Q: What is the phenylalanine that sits on a target helix, beside an exposed strand edge?

A: It is a hydrophobic landmark of the binding site on HypA, an archaeal hydrogenase maturation factor. Every structure and binding outcome here is a prediction, with nothing measured.

Q: The target sequence is: MKRRVLEKMHEFSFANHLVQVVMKSVEKNNVKKVKSVKVHVGEFTMIIPSFLETCYDIIKVNYPELEESRILMEKIPGKVQCNECGSITEINLGKGSKEPRDNVIPESLARPNIFKCSTCKSADTKIVGGKEVTVKSMLIDE

The starting 94-residue minibinder is: REIPIRVTFEFDFADFLRVLQRSIAEGLTFEEFKEKLDENPDLSELAKAYEKNGISLKRIFDAFKNGSDDKRELLRELFEIAKGFSTVKIKEIQ

Predicted structure:
Amino acid sequence: MKRRVLEKMHEFSFANHLVQVVMKSVEKNNVKKVKSVKVHVGEFTMIIPSFLETCYDIIKVNYPELEESRILMEKIPGKVQCNECGSITEINLGKGSKEPRDNVIPESLARPNIFKCSTCKSADTKIVGGKEVTVKSMLIDE
Amino acid sequence: REIPIRVTFEFDFADFLRVLQRSIAEGLTFEEFKEKLDENPDLSELAKAYEKNGISLKRIFDAFKNGSDDKRELLRELFEIAKGFSTVKIKEIQ
């Protein structure tokens, strides 16, 4: 319960930073109304898209230019590259799923060797994708 | 019309966990684990943030090495702290 509340607060803080990034672009380009904002969310950020969307929707009402906009999110795979064999492995941490309210941390994180190479099974890997959130663009009416 | 923004926020918790898990799998000592963290400035800063919040690196290492009963609660605490610091450590890439 307490961790769930605290993580909502952190996602709210991040959503506010995201909105500030969008508003800088809105002001720079003299945009009156935004239709949508495209965001890529990496698997290894562990940000839950539905929570981020809810936070965005709450914050956006304070900005007339964003009030009617939607945040559109695409999940980006987590990827590690093996230092032993060079193979790239996609890693899916699993989400909180449909089950209870305690989905803040993917269950897979408690397991050992979750970053191992699927080809040679080495633990000697490096993250090469999925640890970012990228605000890609905004769509406007003209 | 689509206006590019291209701003990126980077999060370091997964990388910290990766180094921790690998260090344990390779049988490294705590001091060798610390050295691996220090090779990456972002991970070194995250490690300092953990210590500033009262969570020693040795406690983290020992809990994961020994599979202690509080490992999952510790994991949640580490994630919570990293999530806050990762939001503060924003990298812009144009």

How do they meet?

A: That phenylalanine is target F14. The binder's opening strands pair with the target stretch from K131 to I140, while its first and fifth helices cover neighboring loops and helices. Mutations always refer to the binder, and the starting design is the current lead.

Q: Design 1 is D15I/E73Q/L75M/R76S. D15 forms a salt bridge with target K131, L75 and R76 lean on target I105, and E73 has no steady partner. What happens?

A: It is predicted to bind more weakly. M75 keeps the leucine's contacts, but S76 hardly reaches target I105 and I15 cannot pair with a charge. Either loss could contribute.

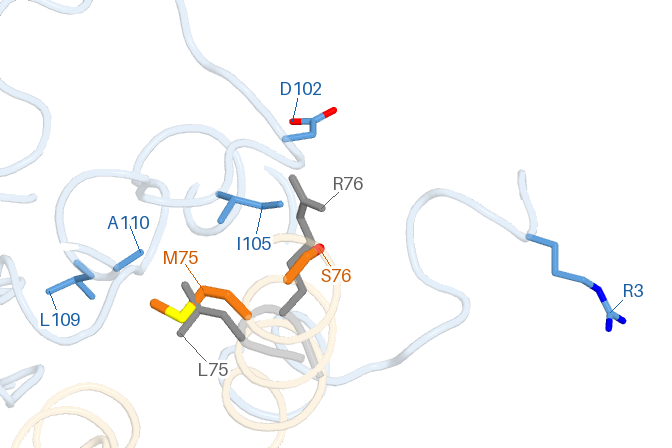
L75M and R76S near target I105, L109 and A110, with old side chains gray, new ones orange and target residues blue. These views use one predicted model apiece and draw its polar contacts as dashes; only those that persist from model to model count as bonds in the text.

Q: Design 2, D15A/T87M, changes that aspartate again, plus a threonine touching target F14. How does it fare?

A: The pair is predicted to be strongly deleterious. A15 loses the salt bridge, and M87 contacts target H17 instead. Both designs lacking D15 suffer, suggesting its charge matters, though neither isolates it.

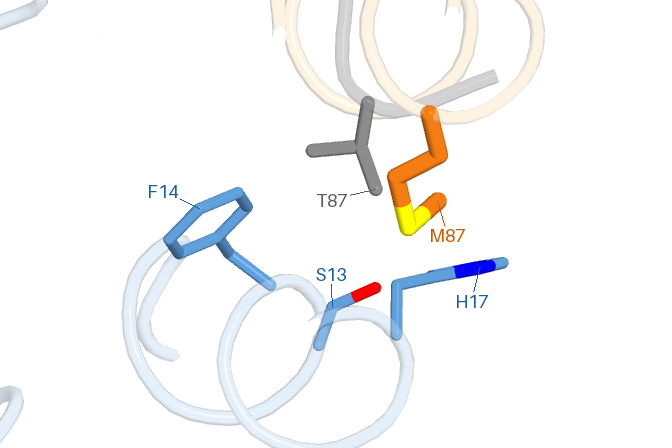
T87M beside target S13, F14 and H17.

Q: Design 3 is F9Y/K83P. F9 nestles among target F14, H17, L18 and V21, and K83 pairs with target E11. What follows?

A: The change is predicted to be neutral, so the current lead stays. Y9 hydrogen-bonds to the backbone of target H17, while P83 gives up the salt bridge. A gain and a loss may cancel.

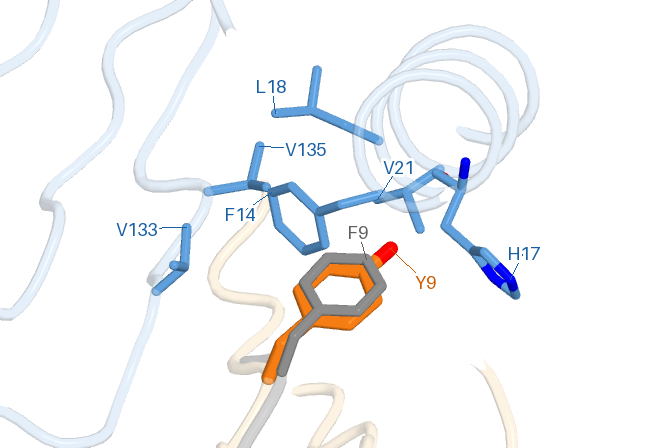
F9Y among target F14, H17, L18 and V21.

Q: What about design 4, I5Q/A14K? I5 sits among target V22, S25, V135 and M138, and A14 against target F44 and F115.

A: It is expected to be a weaker binder. Q5 hydrogen-bonds to target S25 but leaves V22 and M138, and K14 reaches target S108 and N113. The new polar bonds probably fail to repay the lost hydrophobic contact.

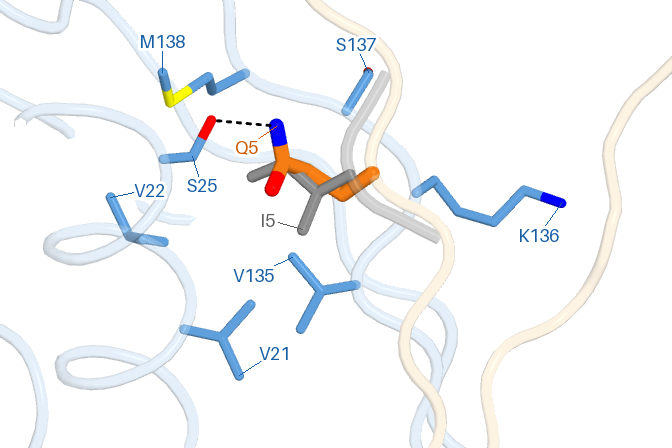
I5Q near target V22, S25, V135 and M138.

Q: Design 5 is Q21R/E80Q. Q21 hydrogen-bonds to the backbone of target R111, N113 and I114, and E80 touches target H10. What is the result?

A: By the model, it is less likely to bind. R21 bonds to target A110 instead, and Q80 turns to target E7. Arginine may fit this loop poorly, lacking the amide's ability to both donate and accept hydrogen bonds.

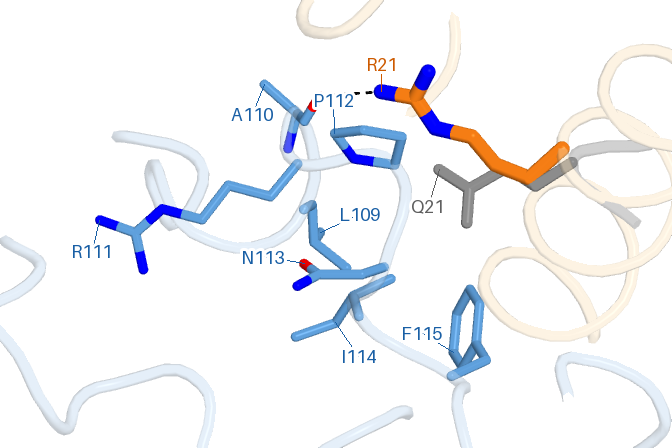
Q21R beside the target stretch from L109 to F115.

Q: Design 6 is R1Q/F9Y. R1 touches target I140 and E142, and F9 lies by target F14 and H17. What happens?

A: It is predicted to bind more tightly and becomes the current lead. Q1 keeps the backbone pairing with target I140. Y9 hydrogen-bonds to target H17 and the L18 backbone, and touches V133. Its hydroxyl plausibly helps, although F9Y is never tested alone.

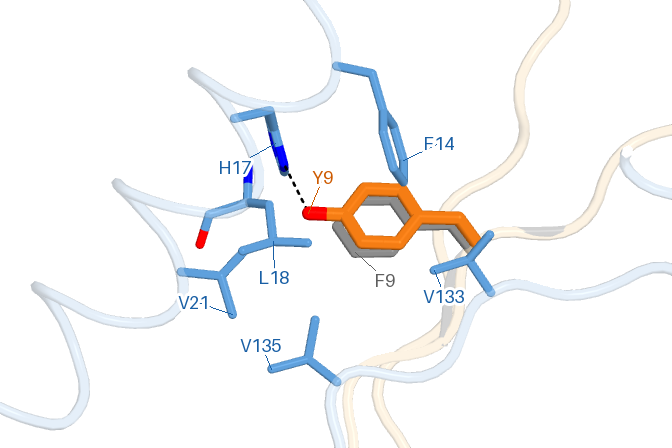
F9Y among target H17, L18 and V133.

Q: Design 7, R22N/F85N, replaces an arginine paired with target D124 and a phenylalanine resting on target H17. How does it compare?

A: These mutations are predicted to be deleterious. N22 only grazes target A123, and N85 has no steady contact. Asparagine seems unable to replace either the charge or the ring.

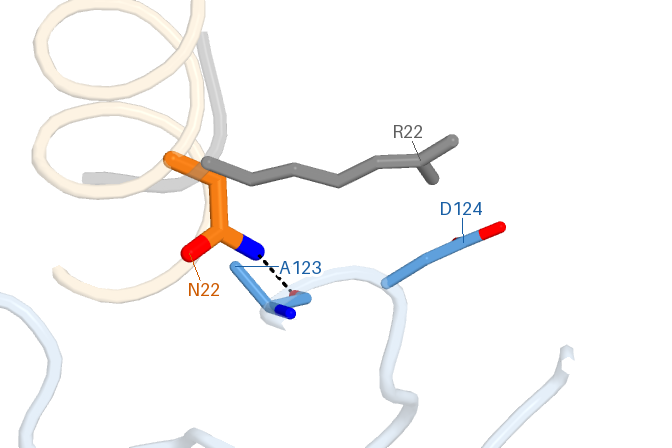
R22N near target A123 and D124.

Q: Design 8 is P4L/D12P/S44A/K83Q. P4 brushes target K136, D12 and S44 have no steady partners, and K83 pairs with target E11. What follows?

A: This is expected to be a stronger binder, and all four mutations enter the current lead. Q83 trades the salt bridge for a hydrogen bond to the target T45 backbone. The others add no contacts, though proline at a helix start and alanine within a helix might stabilize the binder.

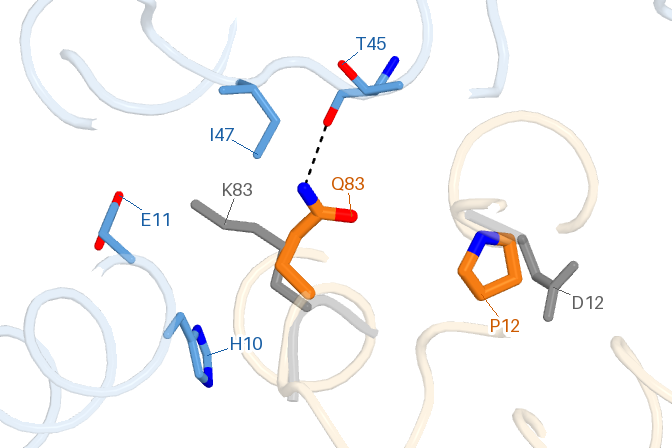
K83Q and D12P near target H10, E11, T45 and I47.

Q: Design 9 is E2K/E73R/L75I/E80W. E2 pairs with target K38, E73 is free, L75 touches target I105, L109 and A110, and E80 sits near target E7. Where does that land?

A: The set is predicted to be neutral and is not kept. K2 loses the salt bridge and I75 leaves target I105, while W80 spreads over target L6, E7 and H10, perhaps compensating.

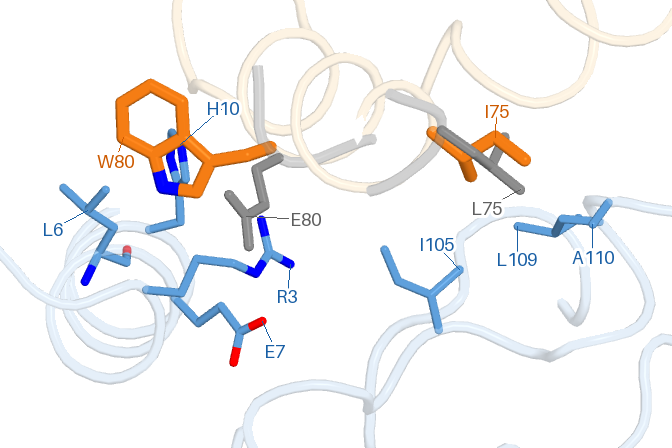
E80W and L75I near target L6, E7, H10 and L109.

Q: Design 10 is Q1M/R18N/A25N/K71I. Q1 touches target I140, R18 lies along target F115, T125 and K126, A25 skims target A123, and K71 bonds to target A110. What happens?

A: It is predicted to bind much more weakly. The binder shifts position, N18 moves toward target I127, and I71 loses contact. M1 adds target E142, but the lost backbone bonds to target T125 and A110 may matter more.

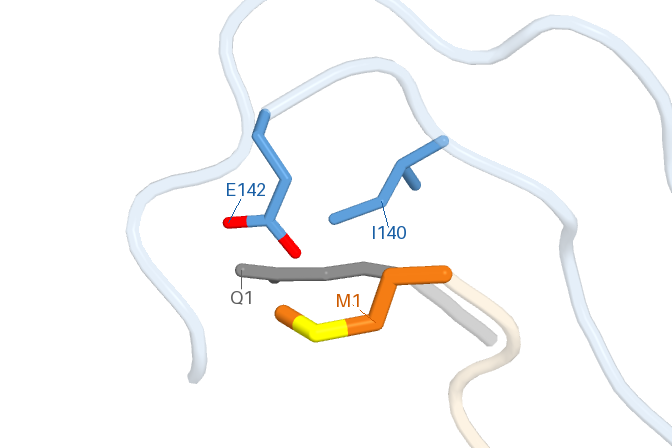
Q1M beside target I140 and E142.

Q: And design 11, F11W/R18P/E73K/F79V? F11 fits among target F14, T45, I47 and V133, R18 bonds to target T125, E73 is free, and F79 covers target M46 and I105.

A: The model makes it far less likely to bind. W11 leaves target I47 and V133, V79 scarcely reaches its partners, and P18 loses the bond. Proline probably also strains the first helix.

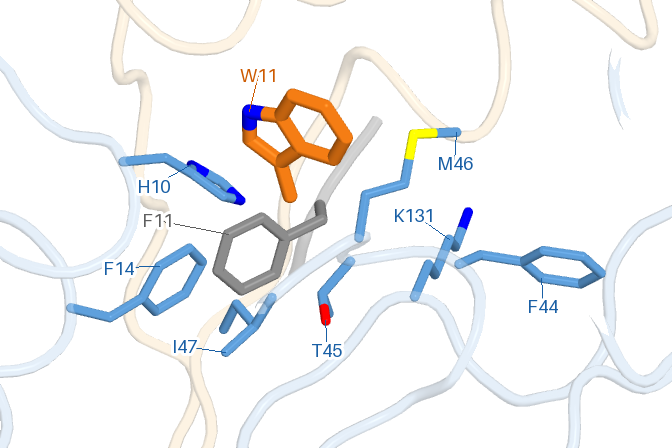
F11W among target F14, T45, M46 and I47.

Q: Design 12 is R6T/E10D/F11L/R76I. R6 pairs with the target backbone, E10 with target K131, F11 fills its pocket, and R76 grazes target I105. How does it do?

A: It is predicted to be deleterious. T6 and D10 preserve their contacts and I76 settles against target I105, but L11 misses target I47 and V133. An underfilled pocket is a plausible cause, and binder Y9 also loses its side-chain hydrogen bonds.

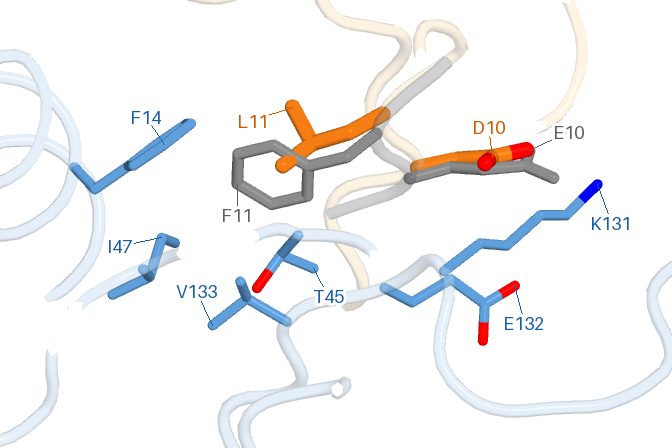
F11L and E10D near target F14, I47, K131 and V133.

Q: Design 13 is R6E/R18Q. R6 bonds to the backbone of target V135 and K136, and R18 runs along target F115, T125 and K126. What is the outcome?

A: A weaker binder is expected. E6 gains a salt bridge to target K136, yet Q18 covers less of the target and binder Y9 loses its side-chain hydrogen bonds. Those losses may outweigh the new charge pair.

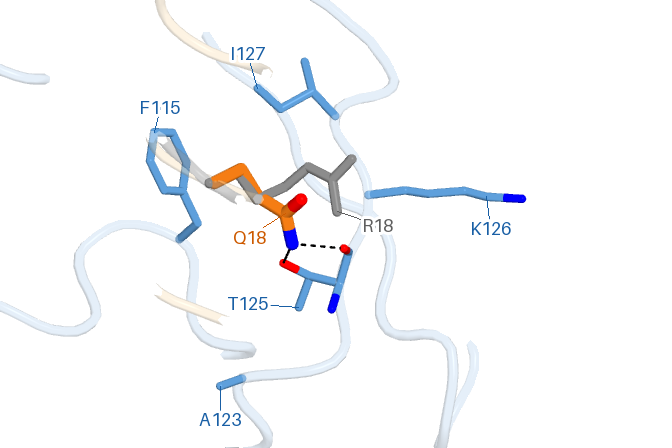
R18Q near target F115, T125 and K126.

Q: Design 14, R18Q/S86F, combines that same arginine mutation with one at a serine lacking steady contacts. What then?

A: It is predicted to bind more weakly. Q18 still bonds to target T125, and F86 reaches target F14 and H17. Binder L17 and Q83 lose their holds on target L109 and T45, but the contacts give no clear explanation.

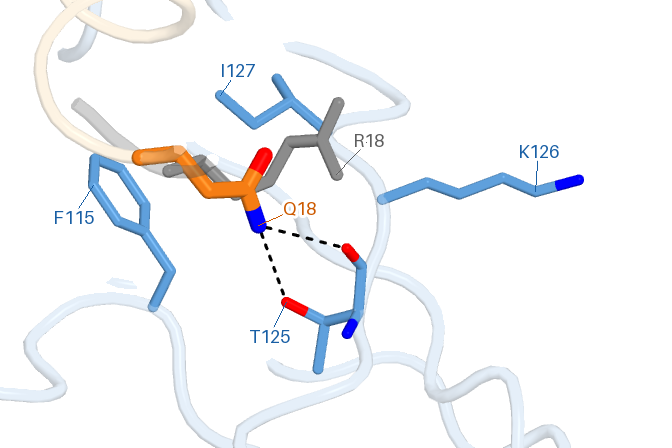
R18Q beside target F115, T125 and I127.

Q: Design 15 is I3H/V7Y/F11L/R76I. I3 touches target N29, M138 and I140, V7 meets target V21, F11 sits by target F14, and R76 skims target I105. How does it fare?

A: Binding is less likely, by the model. Y7 keeps its contacts and I76 meets target I105, but H3 leaves target I140 and L11 makes only glancing contact. Again, leucine looks like a poor substitute for the ring.

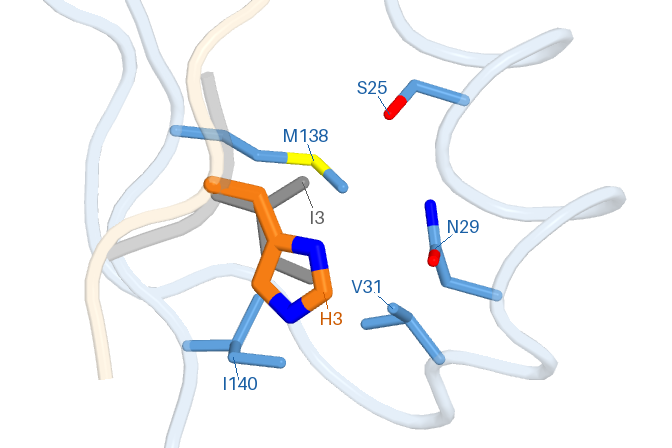
I3H near target N29, M138 and I140.

Q: Design 16 is E10S/R18Q/Q21H/R72E. E10 pairs with target K131, R18 lies along target T125 and K126, Q21 bonds to the target loop around N113, and R72 brushes target E107. What happens?

A: The combination is predicted to be neutral, leaving the current lead in place. S10 loses the salt bridge but also a repulsion from target E132, and Q18 keeps the T125 bond. H21 bonds to target L109 and touches I114 and F115, possibly offsetting the losses.

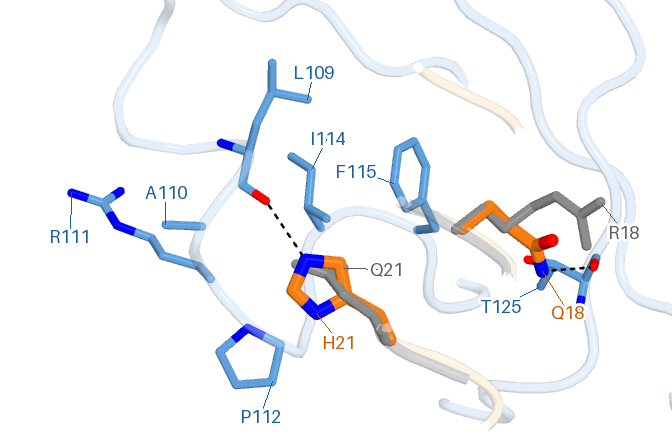
Q21H and R18Q near target L109, I114, F115 and T125.

Q: Design 17 is R6N/Y9A/E26D/F79Y. R6 pairs with the target strand, Y9 bonds to target H17 and L18, E26 is near target D124, and F79 covers target M46. What follows?

A: It is expected to be a weaker binder. N6 and Y79 add hydrogen bonds to target K136 and M46, but A9 retains only target F14 and the strand pairing. Removing the ring probably costs more than those bonds return.

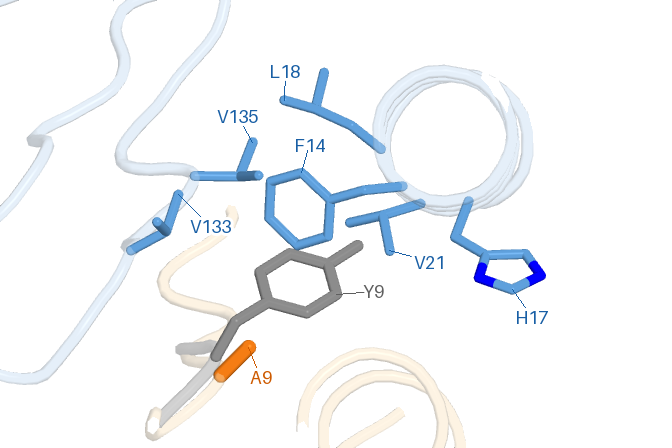
Y9A among target F14, H17, L18 and V133.

Q: Design 18 is R18S/R72M/E80Q/G84R. R18 bonds to target T125, R72 grazes target E107, and E80 and G84 lie by target H10. What is the result?

A: The set is predicted to be deleterious. M72 gains contact with target I105, but S18 touches only target F115, and Q80 and R84 make little contact. Binder E10 and R22 also lose their salt bridges, so the cost may be spread out.

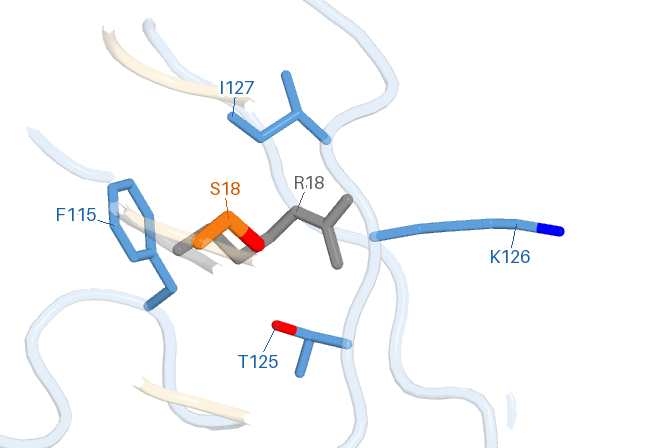
R18S near target F115, T125 and K126.

Q: Which design is best overall?

A: Design 8, carrying R1Q/P4L/F9Y/D12P/S44A/K83Q, is predicted to bind more tightly than the start, with a confidently modelled interface.

Its sequence is: QEILIRVTYEFPFADFLRVLQRSIAEGLTFEEFKEKLDENPDLAELAKAYEKNGISLKRIFDAFKNGSDDKRELLRELFEIAQGFSTVKIKEIQ

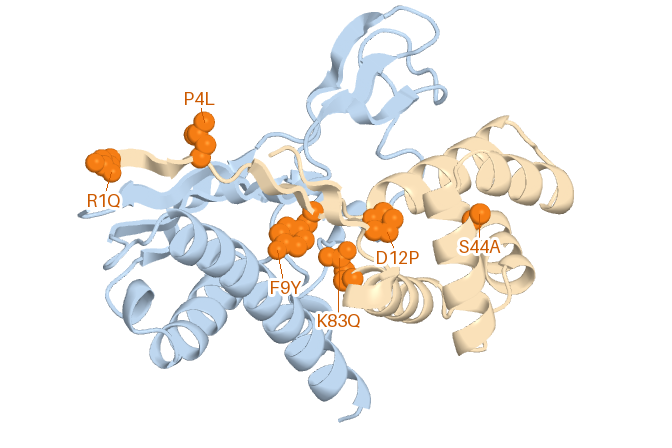
The final complex, with the target pale blue, the binder pale orange and side chains that differ from the start as orange spheres.

Q: What does this target want from a binder?

A: The predictions favor a strand paired along target K131 to I140, with hydrophobic side chains at binder I3 and I5 and rings at Y9 and F11 beside target F14. Position 9 suits a hydroxyl that can reach target H17, while position 11 does better with phenylalanine than with leucine or tryptophan.

On the first helix, they favor D15 and R22 opposite the charges of target K131 and D124, a long side chain at 18 that bonds to the target T125 backbone, and glutamine, or perhaps histidine, at 21. On the fifth, L75 and F79 cover the hydrophobic patch around target I105, and Q83 reaches the T45 backbone.

Because mutations come in groups, these preferences are inferences. The predictions argue against shrinking the aromatic anchors, putting proline in the middle of the first helix, or trading hydrophobic contact for polar bonds.